# Substitutions in a minibinder against a flavodoxin-like domain-containing protein

The target was a flavodoxin-like domain-containing protein from Pseudomonadota.

Target sequence: MELLIVYHSRTGGSRQMAEAAFEAAREECDVRLLRAEEAGPEDLLRAQGYLFCAPENLAALSGAMKEFFDLCYYPVLGQIEGRPYAQMVCAGSDGANAARQTARIATGWRLREVQEPLIVCTHAQSPEAILADKTIPEADLESCRELGAALAAGLAMGVF

Starting binder sequence: DKRGKALLQEEARKELLKAKAELNARTYSSKEDLARVVRETAAEVIEKLRRFSIANGISRGPFERMARHAATFMGMIQHEIAKRM

All structures and binding outcomes here were predicted by computation, and none was measured.

## I77F

I77, on the binder's third helix, had no stable contact with the target. With phenylalanine there, the variant was predicted to bind far more tightly and became the incumbent. F77 only grazed target V159, while binder L16 lost target M157 and binder F73 lost target F160. The larger ring may have filled space beside this nonpolar patch, but the contacts did not explain so large a gain.

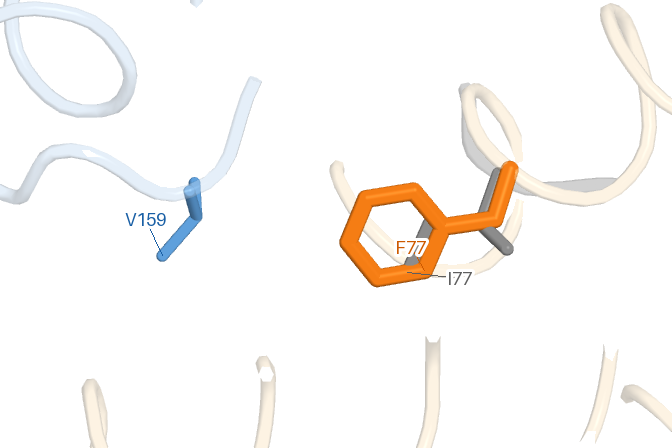
I77F beside target V159, with the old side chain in gray, the new one in orange and the target in blue. Only one of the repeated predictions is pictured each time, with dashes for its possible hydrogen bonds; only those that persist from model to model count as bonds in the text.

## E80N

Binder E80, in helix 3, formed a salt bridge with target R112 and lay against V114. The asparagine variant ranked worse than the incumbent. N80 only brushed target R112, E113 and V114, suggesting that the shorter, neutral side chain lacked both the charge and the reach this loop favored.

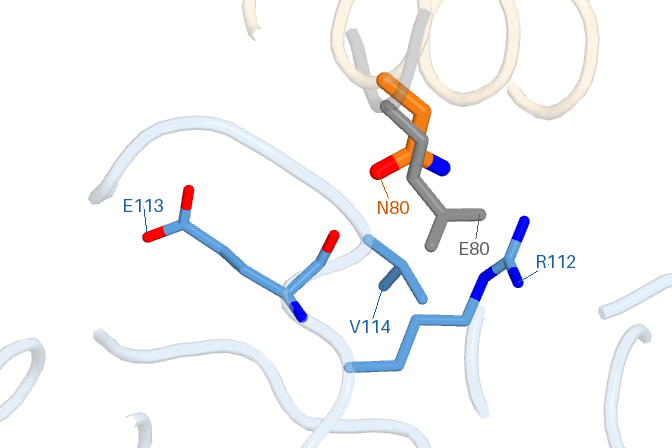
E80N with target R112, E113 and V114.

## H79F

H79 in binder helix 3 hydrogen-bonded to target E113 and rested along the loop from E113 to E116. Phenylalanine was predicted to be harmless but no improvement, so the incumbent stayed. F79 covered the same residues without the hydrogen bond, and binder R13 and K83 gained bonds to the target backbone at M157 and E113, respectively. A ring against this loop may have mattered more than the histidine's polar contact.

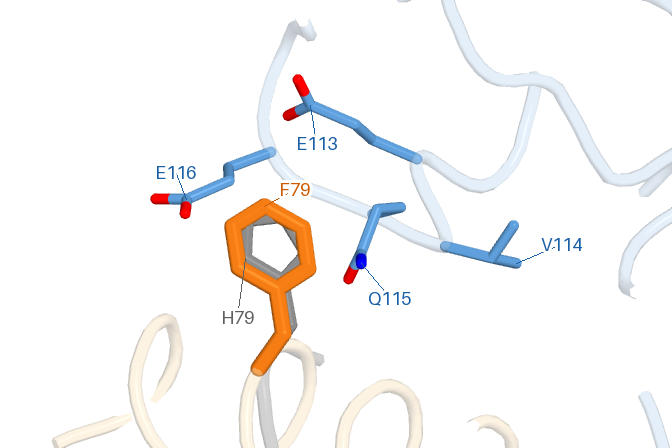
H79F with target E113, V114, Q115 and E116.

## A12S

A12, in binder helix 1, made only glancing contact with target M157. Serine ranked about the same and was not kept. Its contact with M157 was equally faint, so a small polar group probably had little to gain or disturb there.

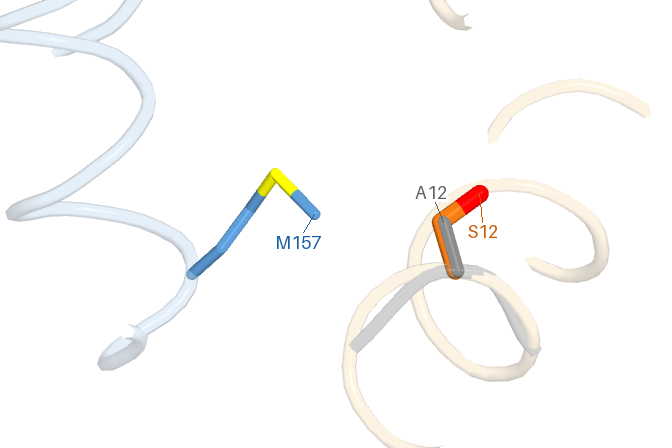
A12S near target M157.

## A12I/H79S

This variant changed both A12, at the fringe of target M157, and H79, which lay along target E113 to E116. It was predicted to bind far more weakly than the incumbent. I12 pressed against M157, while S79 hydrogen-bonded to target E116 but gave up the ring's packing. Uncovering the loop was a plausible cause, although the bulk added at position 12 could also have contributed.

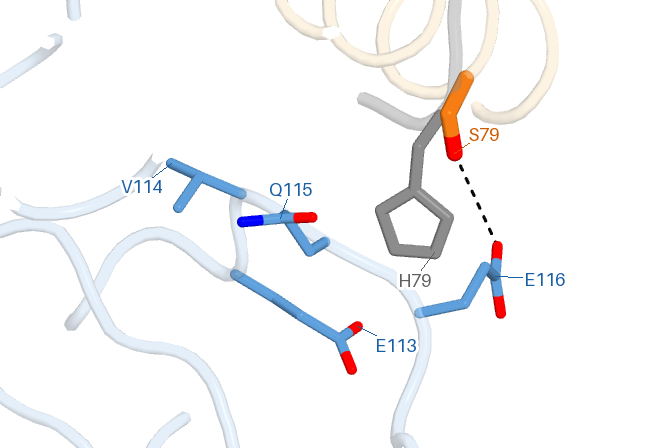
H79S with target E113, V114, Q115 and E116.

## M76D

Binder M76, in helix 3, nestled against target V114, Q115 and F160. Aspartate was predicted to be very harmful. D76 kept V114 and formed a salt bridge with target R112, but lost Q115 and F160. Neighboring contacts shifted too, with binder H79 no longer packing against target E113 and V114. Placing a charge in a largely nonpolar site probably cost more than the salt bridge returned.

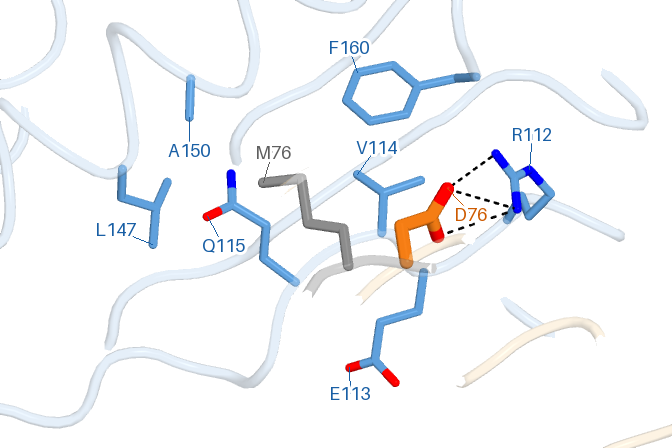
M76D among target residues including R112, V114, Q115 and F160.

## R13K

R13 in binder helix 1 leaned on target M157. Lysine left the ranking essentially unchanged, and the incumbent stood. K13 preserved that contact and added a hydrogen bond to the M157 backbone. Either long, positively charged side chain seemed able to serve here.

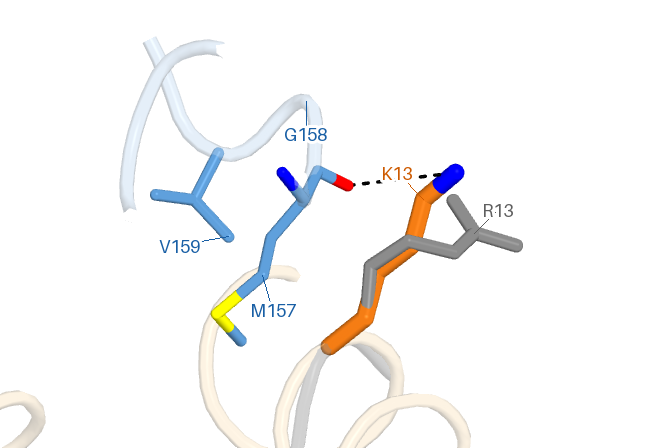
R13K with target M157, G158 and V159.

## A12V/E80F

Binder A12 had skimmed target M157, while binder E80 paired with target R112 and touched V114. Replacing both gave a variant that ranked far worse. V12 met M157, and F80 lay against R112 and V114 with no salt bridge. Binder M66 and M76 also lost target M157 and Q115, respectively. The missing charge pair was a likely contributor, as with E80N, but its effect could not be separated from the valine's.

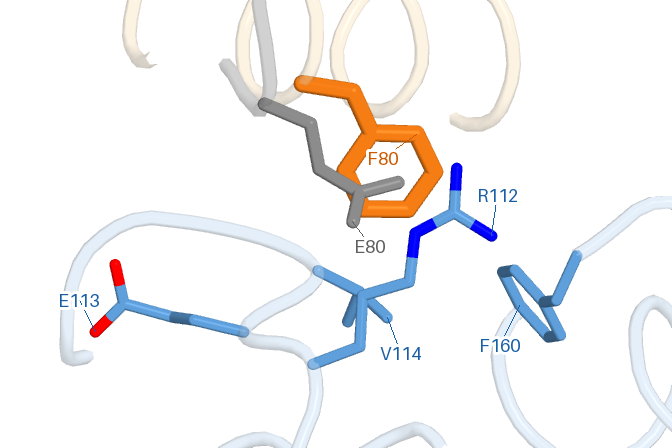
E80F with target R112, E113, V114 and F160.

## H69I/F73L

In binder helix 3, H69 hydrogen-bonded to target E28 and touched A149 and A153, while F73 covered target A150, A153, G154, M157 and V159. Together the substitutions were predicted to be helpful, and this variant, still carrying I77F, became the incumbent.

I69 sat against target E28, A149 and A153, and L73 against target A150, G154, V159 and F160. Binder K5 and R65 gained hydrogen bonds to the target backbone at E27 and A24, respectively. Binder L16 moved from target V159 to M157, which binder M66 no longer touched. Aliphatic side chains may have fitted the alanine-rich target helix better than rings, though neither substitution was tested alone.

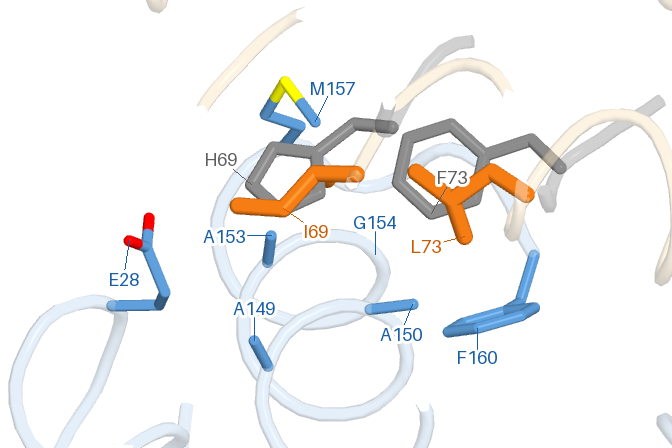
H69I/F73L with target residues including E28, A149, A150, A153 and F160.

## T72H

T72, in binder helix 3, rested on target A150. The histidine variant was predicted to bind about as tightly as the new incumbent and was not adopted. H72 reached target E146, L147 and A150 and hydrogen-bonded to Q115. The cost of removing water from a polar ring may have offset these added contacts.

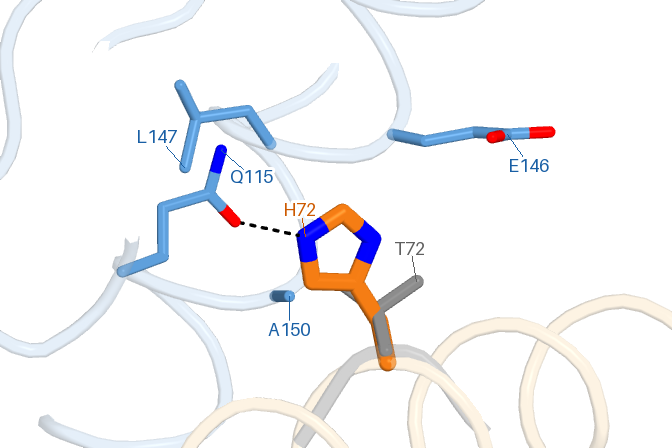
T72H with target Q115, E146, L147 and A150.

## A71K/M76F

A71 in binder helix 3 had no lasting target contact, whereas M76 touched target V114, Q115 and F160. The pair ranked level with the incumbent, which was retained. K71 likewise found no partner on the target. F76 kept the methionine's contacts and added target L147 and A150, but binder E80 lost its packing against V114, so gains and losses may have balanced.

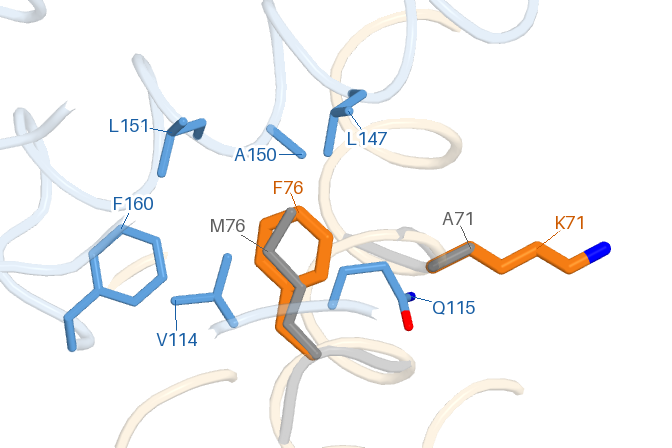
A71K/M76F with target V114, Q115, L147, A150, L151 and F160.

## M76F

Here only binder M76, the neighbor of target V114, Q115 and F160, was replaced. The substitution was predicted to be harmless, without benefit, and was not carried forward. The ring again extended to target L147 and A150 as binder E80 lost V114. The site apparently accepted either large hydrophobic residue, and the matching outcomes implied that A71K had done little.

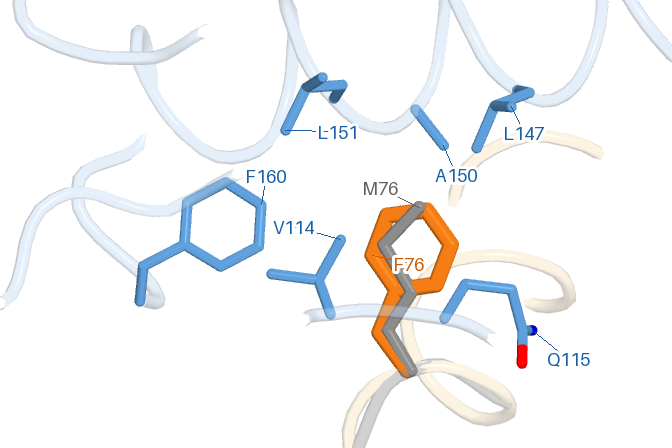
M76F with target V114, Q115, L147, A150, L151 and F160.

## K20V/M76V

K20 in binder helix 1 hydrogen-bonded to the backbone of target V159 and F160, despite lying near the like-charged target R112. Binder M76 contacted target V114, Q115 and F160. With valine at both positions, predicted binding was far weaker. V20 had no persistent target contact, and V76 kept V114 and F160 but lost Q115. Binder K5 also lost its bond to target E27, and binder E80 its contact with V114. Both valines may have been too short, but their shares of the loss were unresolved.

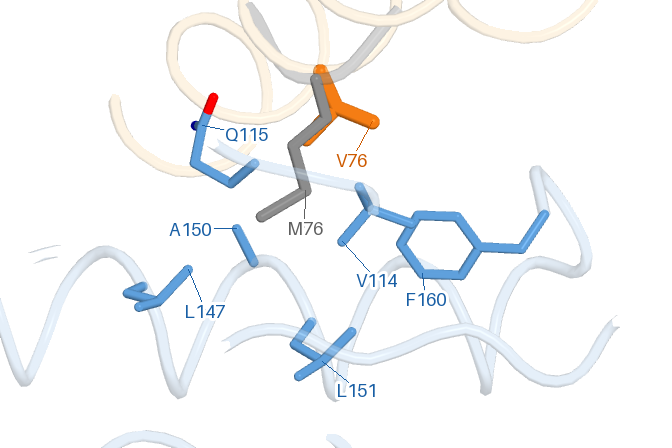
M76V with target residues including V114, Q115 and F160.

## Q9A/M76F

Q9 in binder helix 1 lay against target M157, and binder M76 against target V114, Q115 and F160. This combination ranked about the same as the incumbent and did not replace it. A9 scarcely reached M157, while F76 behaved as before. Since M76F alone had been neutral, the glutamine's contact probably contributed little.

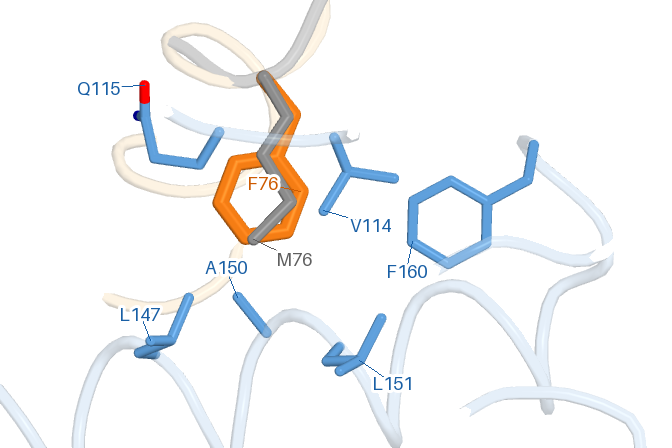
M76F, in the Q9A/M76F variant, with target residues including V114, L147, A150 and F160.

## K83R

K83, in binder helix 3, formed a salt bridge with target E113. Arginine made no appreciable difference to predicted binding, so lysine stayed. R83 kept the bridge and also lay against E113, while binder R68 gained a salt bridge with target E146. Either positive residue appeared adequate at this position.

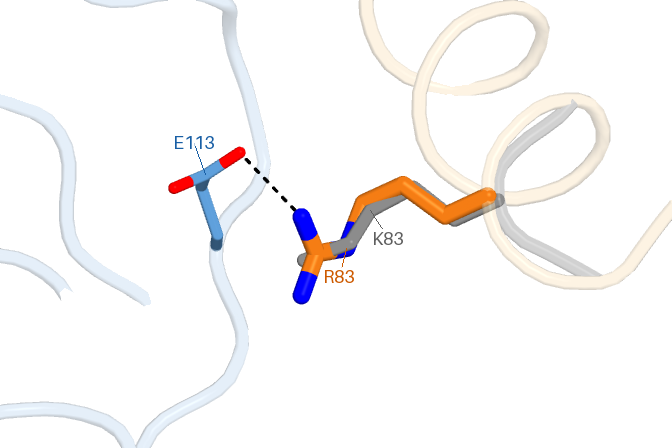
K83R beside target E113.

## L73S/E80Y

Binder L73 covered target A150, G154, V159 and F160, and binder E80 engaged target R112 and V114. The double substitution was predicted to be very harmful. S73 only just reached A150, and Y80 rested on R112 without a charge pair. Binder K20 lost its bond to target F160, and binder F77 lost target V159. Reduced nonpolar packing and the missing salt bridge could each have contributed.

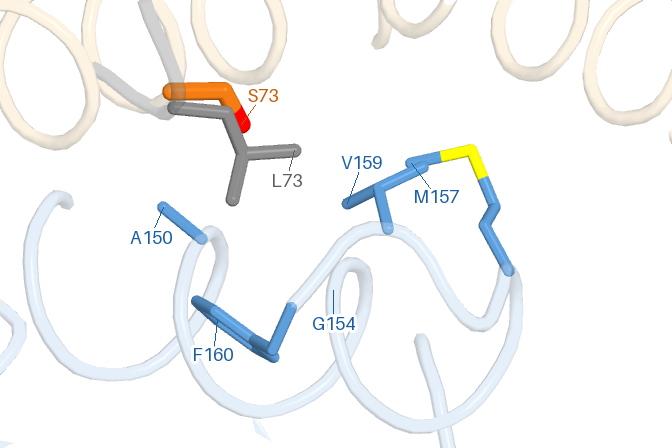
L73S with target A150, G154, M157, V159 and F160.

## The H69I/F73L/I77F design

The best design overall carried H69I/F73L/I77F. It ranked far better than the start, and its interface was predicted with confidence.

Final binder sequence: DKRGKALLQEEARKELLKAKAELNARTYSSKEDLARVVRETAAEVIEKLRRFSIANGISRGPFERMARIAATLMGMFQHEIAKRM

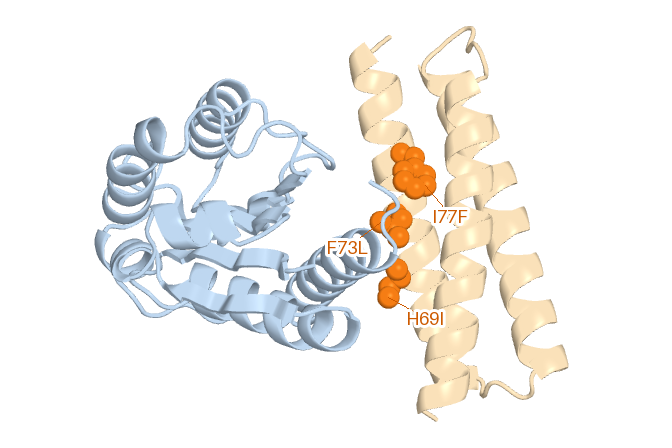
The whole final complex, with the target in pale blue, the binder in pale orange and the side chains that differ from the start as orange spheres.

## What the target favored

The predictions favored a hydrophobic face on binder helix 3, set against the target's alanine-rich helix and nearby V114, V159 and F160. That meant phenylalanine at 77, isoleucine at 69 together with leucine at 73, and methionine or phenylalanine at 76. Along the target's R112 to E116 loop, the better designs had a ring at binder position 79, glutamate at 80 and a positive residue at 83. From binder helix 1, L16 and L17 covered target M157 and V159, and K20 bonded to the backbone of the target's last residues. Binder positions 9, 13, 71 and 72 tolerated the substitutions tried.

The clearest things to avoid were aspartate at binder position 76 and loss of the glutamate at 80. Branched residues at 12 and smaller side chains at 20, 73, 76 or 79 also appeared in variants predicted to bind far more weakly, although each was tested only alongside another substitution.